Biochemist: The target is a bacterial type II toxin-antitoxin system RelE/ParE family toxin: MYLFWYTAFMSEILQTLDVRFFRTDTGREPVREWLLDLPREHKKAIGTEIKTVQFGWPIGMPVVRKLEKDLWEVRVDLGDTIARVLFTVLGNVMVLLHGFIKKSQKTPAPDLVTARRRKSELQRQLP

The starting minibinder is: NYTLEEAFNALEEALREFGEKLAAEKSPEEAKELMLKLVKIRKEAIIKVAKIVQASGDDTISPEELQAVIQEMLAKAKAVSQ

Predicted complex (target, then binder):
């Protein structure tokens, strides 16, 4: 009895995610392309933080900031700047929507608009 | 040496074994607050492993480093369970 309750409780709180890249109608994956253009050290830091979220979900500041309903950002310290990866979670899947690098704390409006558009497109594809 | 994913799996297995023993000895009410503390301890351990792997030249953590993180995690888990 207690073991069954424990298992149910932990599964409601903790979740290991599968990570996917958002894919456009033409089959492009903008976050994958963005990562490939980054220096090796930046790719390593971003990849490590994404895996931290994958295995530690749900997780909050300083690693993840919730921006709005169903939209979060992974914050990756690159030393003199911060990389941000905007994502949503659908069931057990972490979908990487948009990546960028900037120094300011607040997420710029253009980046939010891009991530929201991609999230909406993804949600319309759901049954 | 262990990759990031292998190290995370080792942390999970160690804490799962601890949590199963705890659940066998506690009521659901007693276990709930303790489980929330275990979630926090788990997150701290995951972050420590990630920092060690990031700082390494080959994206790994040594068995000695990983064991130290596991032992610290389990010591914290034991302390909050008492």
């Amino acid at each position: 009895m207690y073991l069954f309750w424990y298992t149910a409780f932990m599964s409601e709180i903790l979740q290991t995610l599968d990570v996917r890249f958002f894919r456009t109608d033409t089959g492009r994956e903008p976050v994958r392309e963005w990562l490939l253009d980054l220096p090796r050290e930046h790719k390593k830091a971003i990849g490590t933080e994404i895996k931290t979220v994958q295995f530690g979900w749900p997780i909050g500041m300083p690693v993840v900031r919730k921006l709005e309903k169903d939209l979060w950002e992974v914050r990756v310290d690159l030393g003199d700047t911060i990389a941000r990866v905007l994502f949503t979670v659908l069931g057990n899947v972490m979908v990487l929507l948009h990546g960028f690098i900037k120094k300011s704390q607040k997420t710029p409006a253009p980046d939010l608009v891009t991530a929201r558009r991609r999230k909406s497109e993804l949600q319309r594809q759901l049954p | 040496n262990y990759t990031l994913e292998e190290a995370f799996n080792a942390l999970e297995e160690a804490l799962r074994e601890f949590g199963e023993k705890l659940a066998a000895e506690k009521s659901p009410e007693e276990a709930k607050e303790l489980m929330l503390k275990l979630v926090k301890i788990r997150k701290e351990a995951i972050i420590k492993v990630a920092k060690i792997v990031q700082a390494s030249g080959d994206d790994t953590i040594s068995p000695e480093e990983l064991q130290a993180v596991i032992q610290e995690m389990l010591a914290k888990a034991k302390a909050v369970s008492q």

Structural biologist: All structures and outcomes here are computed predictions, plausible but unverified by measurement.

Biochemist: Is the binder variant Glu5Gln, Lys26Gln, Lys32Asn, Arg42Glu predicted to bind more strongly?

Structural biologist: No, it appears far weaker, with no reliable pose. Originally, binder Glu5 rests on target Phe55 and Lys32 on target Phe9, while Arg42 touches target Leu14 and hydrogen-bonds to the Phe55 backbone. Glutamate cannot donate that bond, which may contribute.

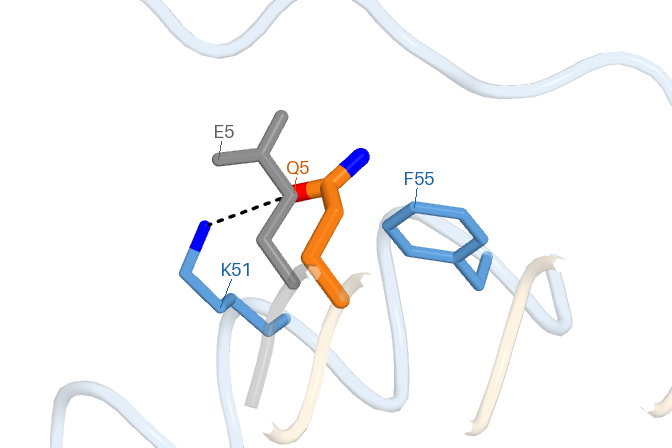
Glu5Gln near target Lys51 and Phe55, with the old side chain gray, the new orange and target residues blue. In every panel, a dashed line is a polar contact in that particular model; some don't hold up in repeat predictions, and the text doesn't count them.

Biochemist: Does Leu4Ala with Lys43Leu make the binder stick better?

Structural biologist: No, predicted binding is far worse, and placement is uncertain. Alanine probably cannot match binder Leu4 against target Thr48 and Lys51, and leucine lacks the amine that Lys43 offers the target's Pro58 backbone.

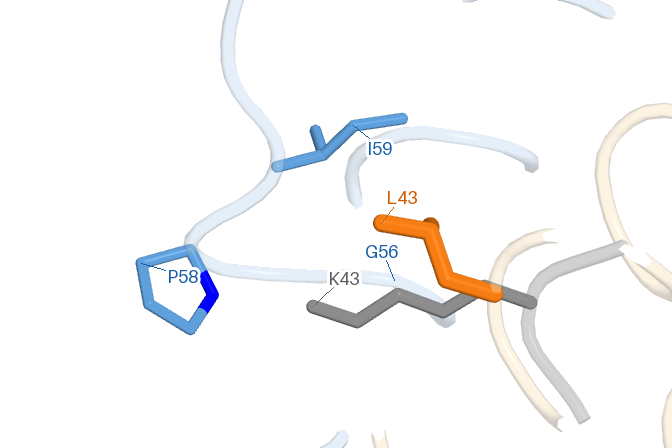
Lys43Leu near target Gly56, Pro58 and Ile59.

Biochemist: Explain how Ala23Phe with Lys26Leu changes binding.

Structural biologist: It leaves predicted binding about as is. Binder Phe23 keeps alanine's contact with target Tyr6 and adds Trp5, without evident benefit. Position 26 has no steady partner either way.

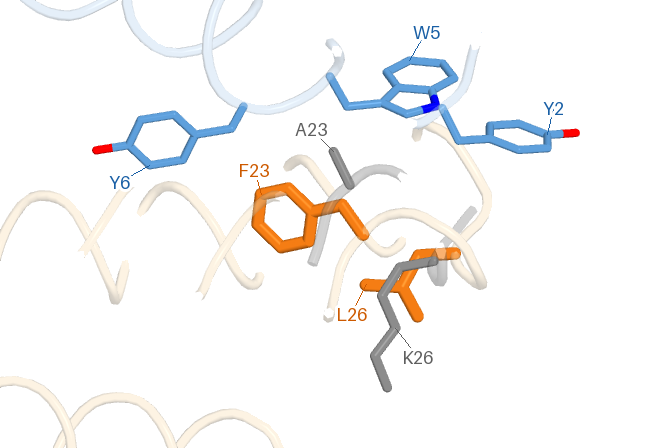
Ala23Phe and Lys26Leu with target Tyr2, Trp5 and Tyr6.

Biochemist: Is the Phe8Trp, Lys32Phe, Met35Leu, Ile46Met variant predicted to bind more strongly?

Structural biologist: No, it appears weaker, without a settled pose. In the current lead, Phe8 and Ile46 meet target Thr52, while Met35 lies against target Tyr6, Phe9 and Met10. The replacements are all hydrophobic, so shape may be the problem.

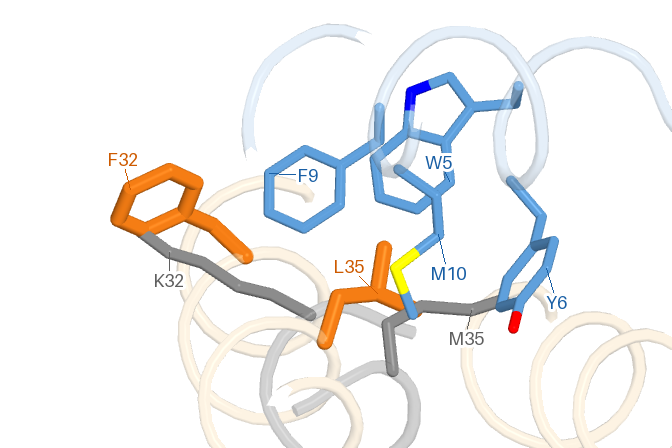
Met35Leu and Lys32Phe with target Trp5, Tyr6, Phe9 and Met10.

Biochemist: Does Ala23Leu help it stick?

Structural biologist: No, modelled binding stays roughly where it was. Leucine still meets target Tyr6, which also gains binder Glu12, Leu15 and Arg16 as partners, but binder Pro28 leaves target Trp5.

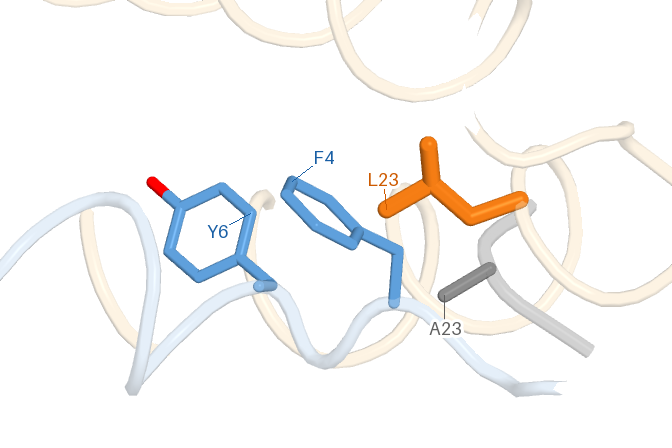
Ala23Leu near target Phe4 and Tyr6, with the old binder laid onto the new pose.

Biochemist: How does Pro28Met with Ile46Asn change binding?

Structural biologist: It sharply erodes predicted binding, leaving no dependable pose. Binder Pro28 normally touches target Trp5, and Ile46 target Thr52. Losing proline's rigidity or putting a polar amide into a packed site could each hurt.

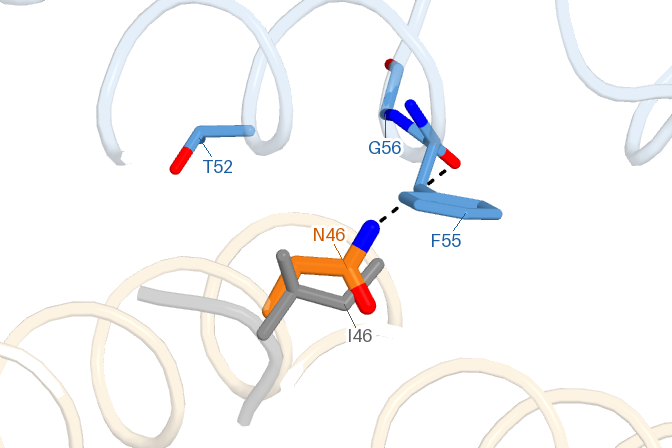
Ile46Asn near target Thr52, Phe55 and Gly56.

Biochemist: Is the Arg42Gly, Gln54Glu variant expected to bind more strongly?

Structural biologist: No, it appears far weaker and cannot be placed reliably. Glycine removes the side chain that bonds to target Phe55 and may loosen the binder's second helix. Glutamate adds charge where binder Gln54 hydrogen-bonds to target Thr48.

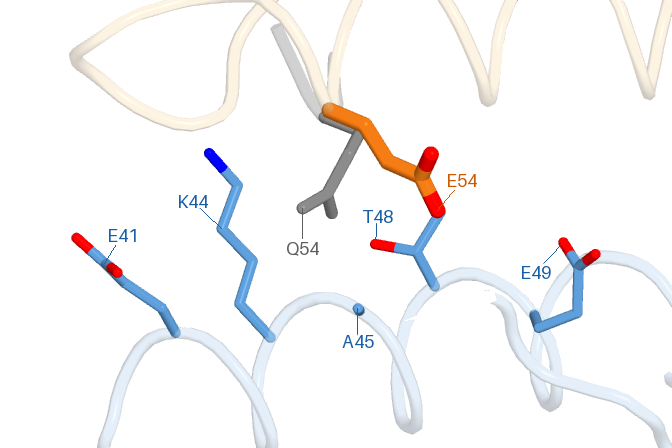
Gln54Glu near target Lys44, Ala45 and Thr48.

Biochemist: Does Lys32His with Val39Ile improve the grip?

Structural biologist: No, predicted binding is about level. Binder His32 only grazes target Phe9, and Ile39 keeps target Ile13 but loses Leu14. A new salt bridge from binder Glu5 to target Lys51 may compensate.

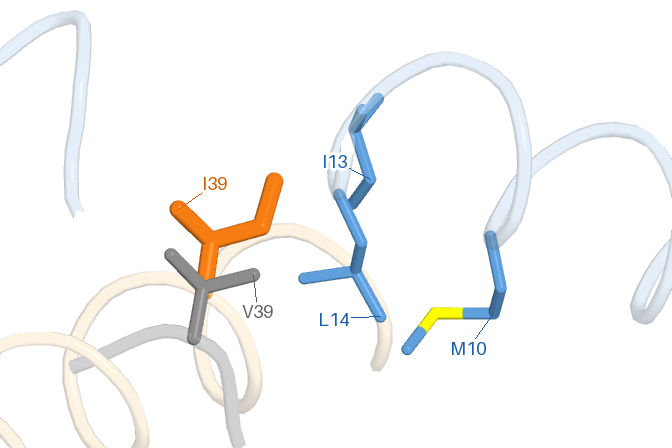
Val39Ile near target Met10, Ile13 and Leu14.

Biochemist: Explain what Glu12Phe, Pro28Tyr, Ile46Thr and Gln54Asp do together.

Structural biologist: They erode predicted binding, and the pose is unresolved. Threonine offers target Thr52 less nonpolar surface, and aspartate may fall short of target Thr48, but neither effect is isolated.

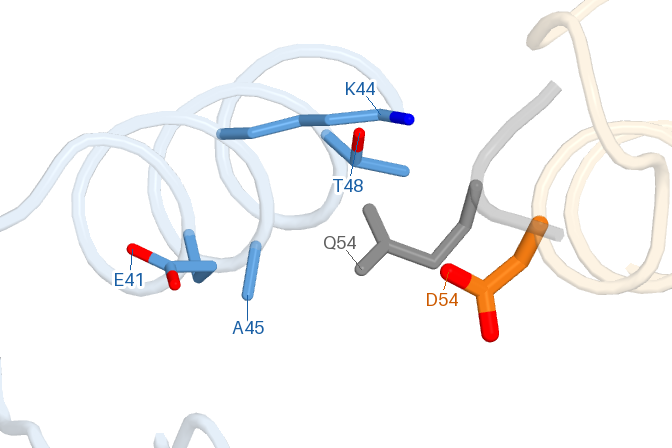
Gln54Asp near target Lys44, Ala45 and Thr48.

Biochemist: Is Phe8Leu alone predicted to bind more strongly?

Structural biologist: No, it appears weaker, with no trustworthy pose. Binder Phe8 lies against target Thr52 and Phe55, and leucine probably cannot reproduce its broad aromatic face.

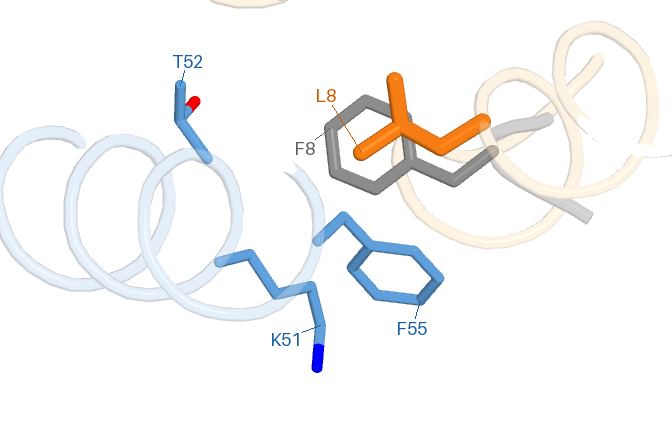
Phe8Leu near target Lys51, Thr52 and Phe55.

Biochemist: Does Lys43Asn with Lys51Arg make it stick better?

Structural biologist: Yes, predicted binding improves, and this succeeds the starting design as the current lead. Binder Asn43 keeps the bond to the target's Pro58 backbone and adds contact with Ile59. Binder position 51, previously unpartnered, forms a salt bridge with target Glu49. Either gain may outweigh the contacts lost at target Phe9 and Thr48.

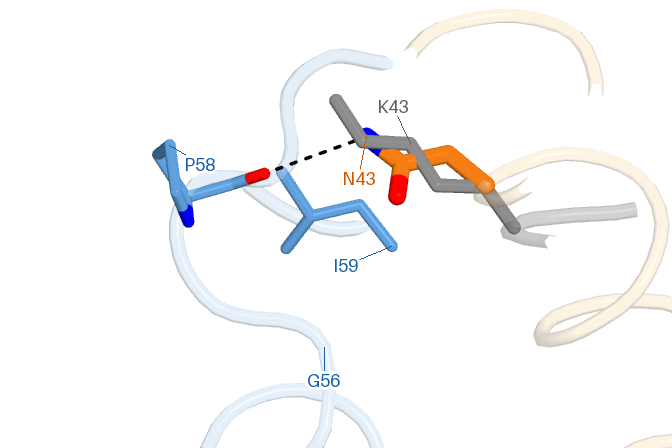
Lys43Asn near target Gly56, Pro58 and Ile59.

Biochemist: How does Ala24Met with Ser56Asp change binding?

Structural biologist: It leaves computed binding essentially as is, so neither is kept. Binder position 24 merely brushes the target before and after. Asp56 bonds to target Lys44 through backbone, to no clear advantage.

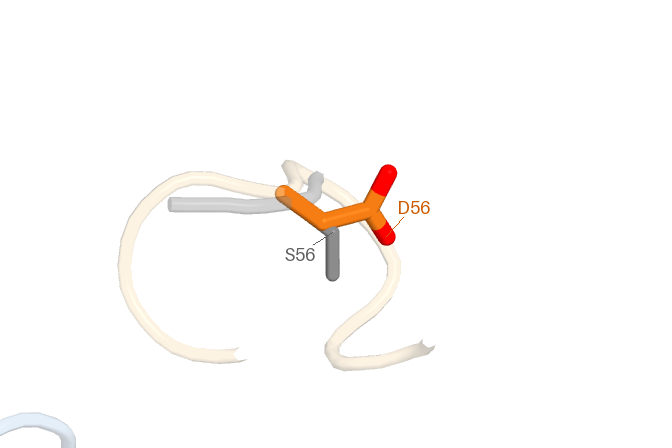
Ser56Asp, with no target residue close enough to draw.

Biochemist: Is the Arg42Lys variant predicted to bind more strongly?

Structural biologist: Yes, it appears stronger and becomes the current lead. Lysine retains the bond to the target's Phe55 backbone but loses Leu14. The benefit may be indirect: binder Glu12 now bonds to target Thr16, and binder Glu20 and Ala23 meet target Tyr6.

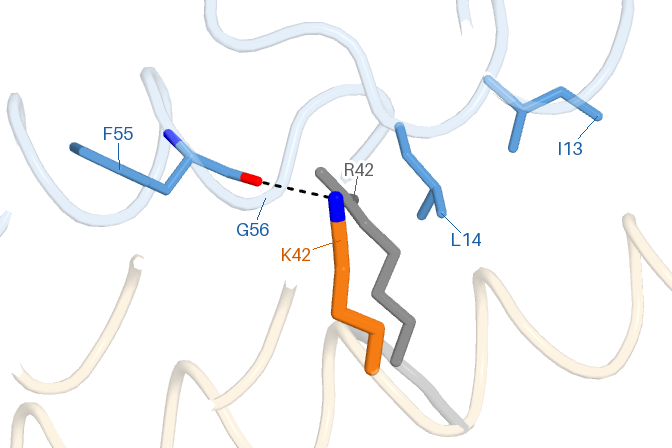
Arg42Lys near target Ile13, Leu14, Phe55 and Gly56.

Biochemist: Does Glu12His with Glu20Trp help it stick?

Structural biologist: Yes, predicted binding improves greatly, and both carry forward. Binder His12 trades target Thr16 for Leu14 and Phe55, with a ring that both nestles against them and bonds to their backbones. Binder Trp20 keeps target Tyr6 and adds Leu3. Their contributions cannot be separated here.

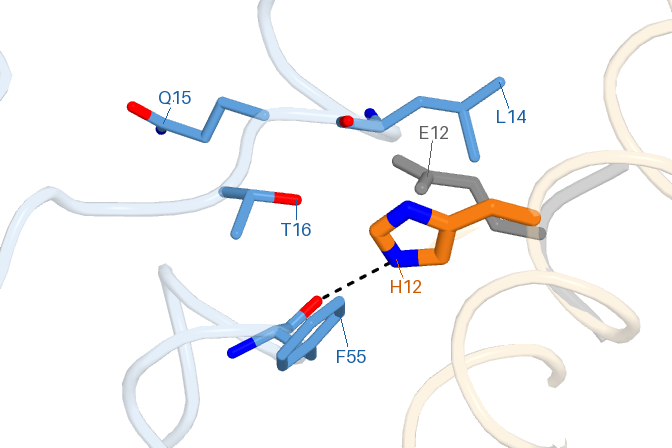
Glu12His near target Leu14, Gln15, Thr16 and Phe55.

Biochemist: Explain how Phe8Tyr with Ala50Asn changes binding.

Structural biologist: It severely erodes predicted binding. Both new side chains hydrogen-bond to target Thr52, and Asn50 also to target Glu49. However, binder Arg51 loses its salt bridge, and Leu4 leaves target Thr48. Burying polar groups may cost more than the new bonds repay.

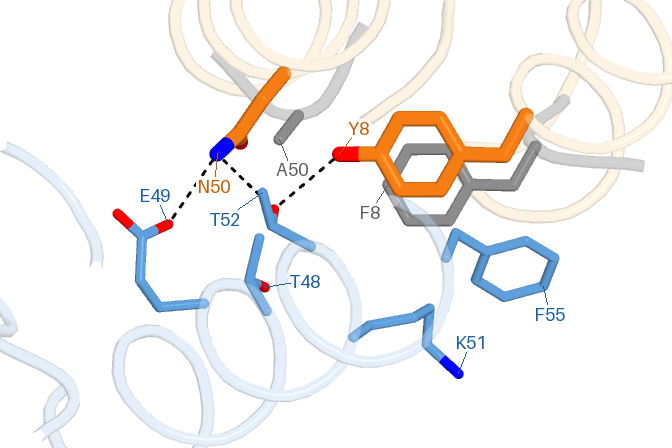
Phe8Tyr and Ala50Asn with target Glu49, Thr52 and Phe55.

Biochemist: Is the Met35Ala, Lys42Arg variant expected to bind more strongly?

Structural biologist: No, it appears weaker. Both positions stop packing against target Ile13, a plausible cause, although Ala35 still touches target Phe9 and Arg42 preserves lysine's bonds to the target's Ile13 and Gly56 backbones.

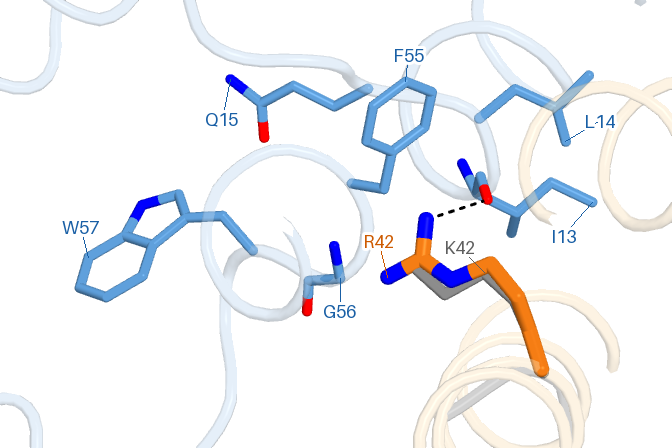
Lys42Arg near target Ile13, Phe55 and Gly56.

Biochemist: Does combining Trp20Glu, Ala31Leu, Met35Ala and Lys42Arg make it stick better?

Structural biologist: Yes, predicted binding improves, making this the current lead. Binder Leu31 reaches target Phe9, which alanine did not, while Glu20 gives up target Leu3. Ala35 adds target Glu12, and Arg42 gains a bond to the target's Trp57 backbone. Only Trp20Glu and Ala31Leu distinguish this from the previous variant; perhaps leucine fills space that methionine vacates.

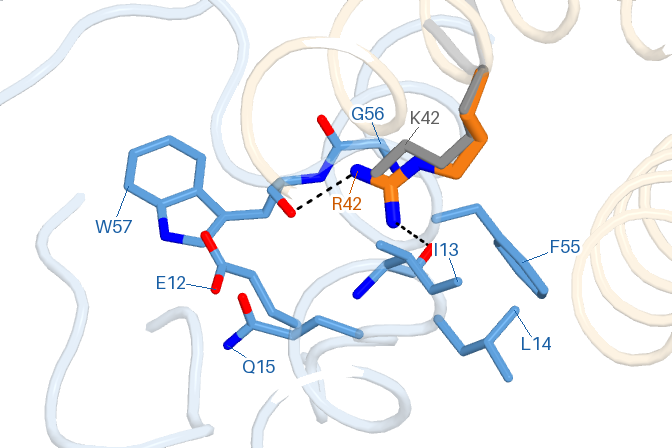
Lys42Arg near target Glu12, Ile13, Gly56 and Trp57.

Biochemist: How does Leu22Val with Ala23Tyr change binding?

Structural biologist: Modelled binding is about unchanged, so the current lead stands. Binder Val22 settles against target Phe9, and Tyr23 adds target Trp5 plus bonds to the Tyr2 and Tyr6 backbones. The contacts do not explain the lack of gain.

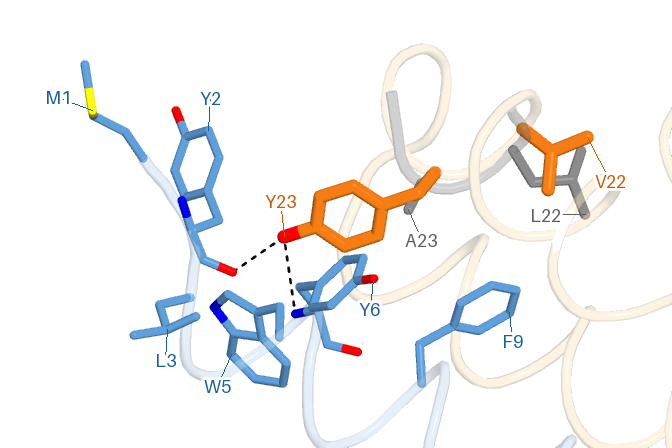
Ala23Tyr and Leu22Val with target Tyr2, Trp5, Tyr6 and Phe9.

Biochemist: Is the Arg42Val variant predicted to bind more strongly?

Structural biologist: No, it appears far weaker. Arginine's bonds to the target's Ile13, Gly56 and Trp57 backbones vanish. Valine's short side chain has no donor and only skims Ile13.

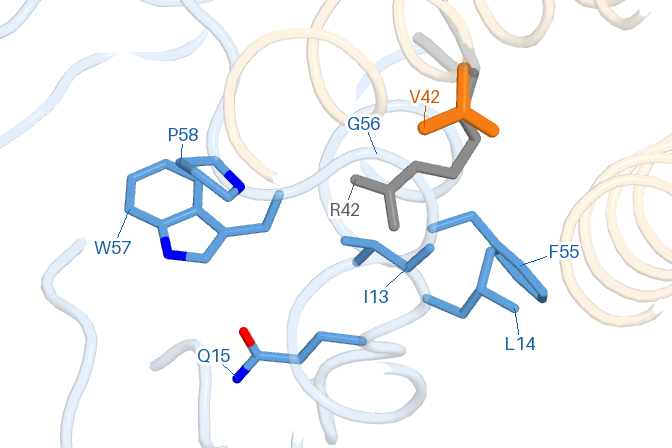
Arg42Val near target Ile13, Gly56 and Trp57.

Biochemist: Which design comes out best?

Structural biologist: The one carrying Glu12His, Ala31Leu, Met35Ala, Lys43Asn and Lys51Arg, predicted to bind far better than the start: NYTLEEAFNALHEALREFGEKLAAEKSPEELKELALKLVKIRNEAIIKVARIVQASGDDTISPEELQAVIQEMLAKAKAVSQ

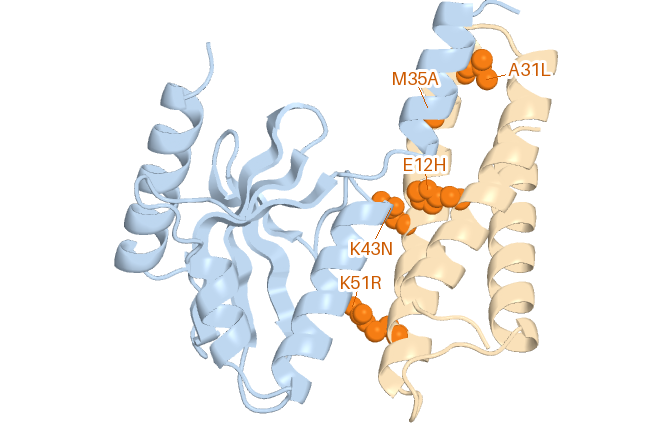
The final complex, with the target pale blue, the binder pale orange and side chains differing from the start as orange spheres.

Biochemist: What does this target want from a binder?

Structural biologist: The predictions favor nonpolar packing surrounded by hydrogen bonds to the target's backbone. Binder Phe8 and Ile46 cover target Thr52 and Phe55, while Leu31 and Ala35 meet target Phe9. The backbone bonds come from binder His12, Asn43 and a long, positive donor at 42, lysine or arginine depending on its surroundings. Binder Glu5, Arg51 and Asp59 complement the charges of target Lys51, Glu49 and Lys44, respectively.

They disfavor leucine at binder position 8 and valine at 42. Judging only from combined replacements, they also disfavor glycine or glutamate at 42, polar residues at 46, acids at 54, and Tyr8 with Asn50. Extra bulk at 23 brings no clear predicted gain.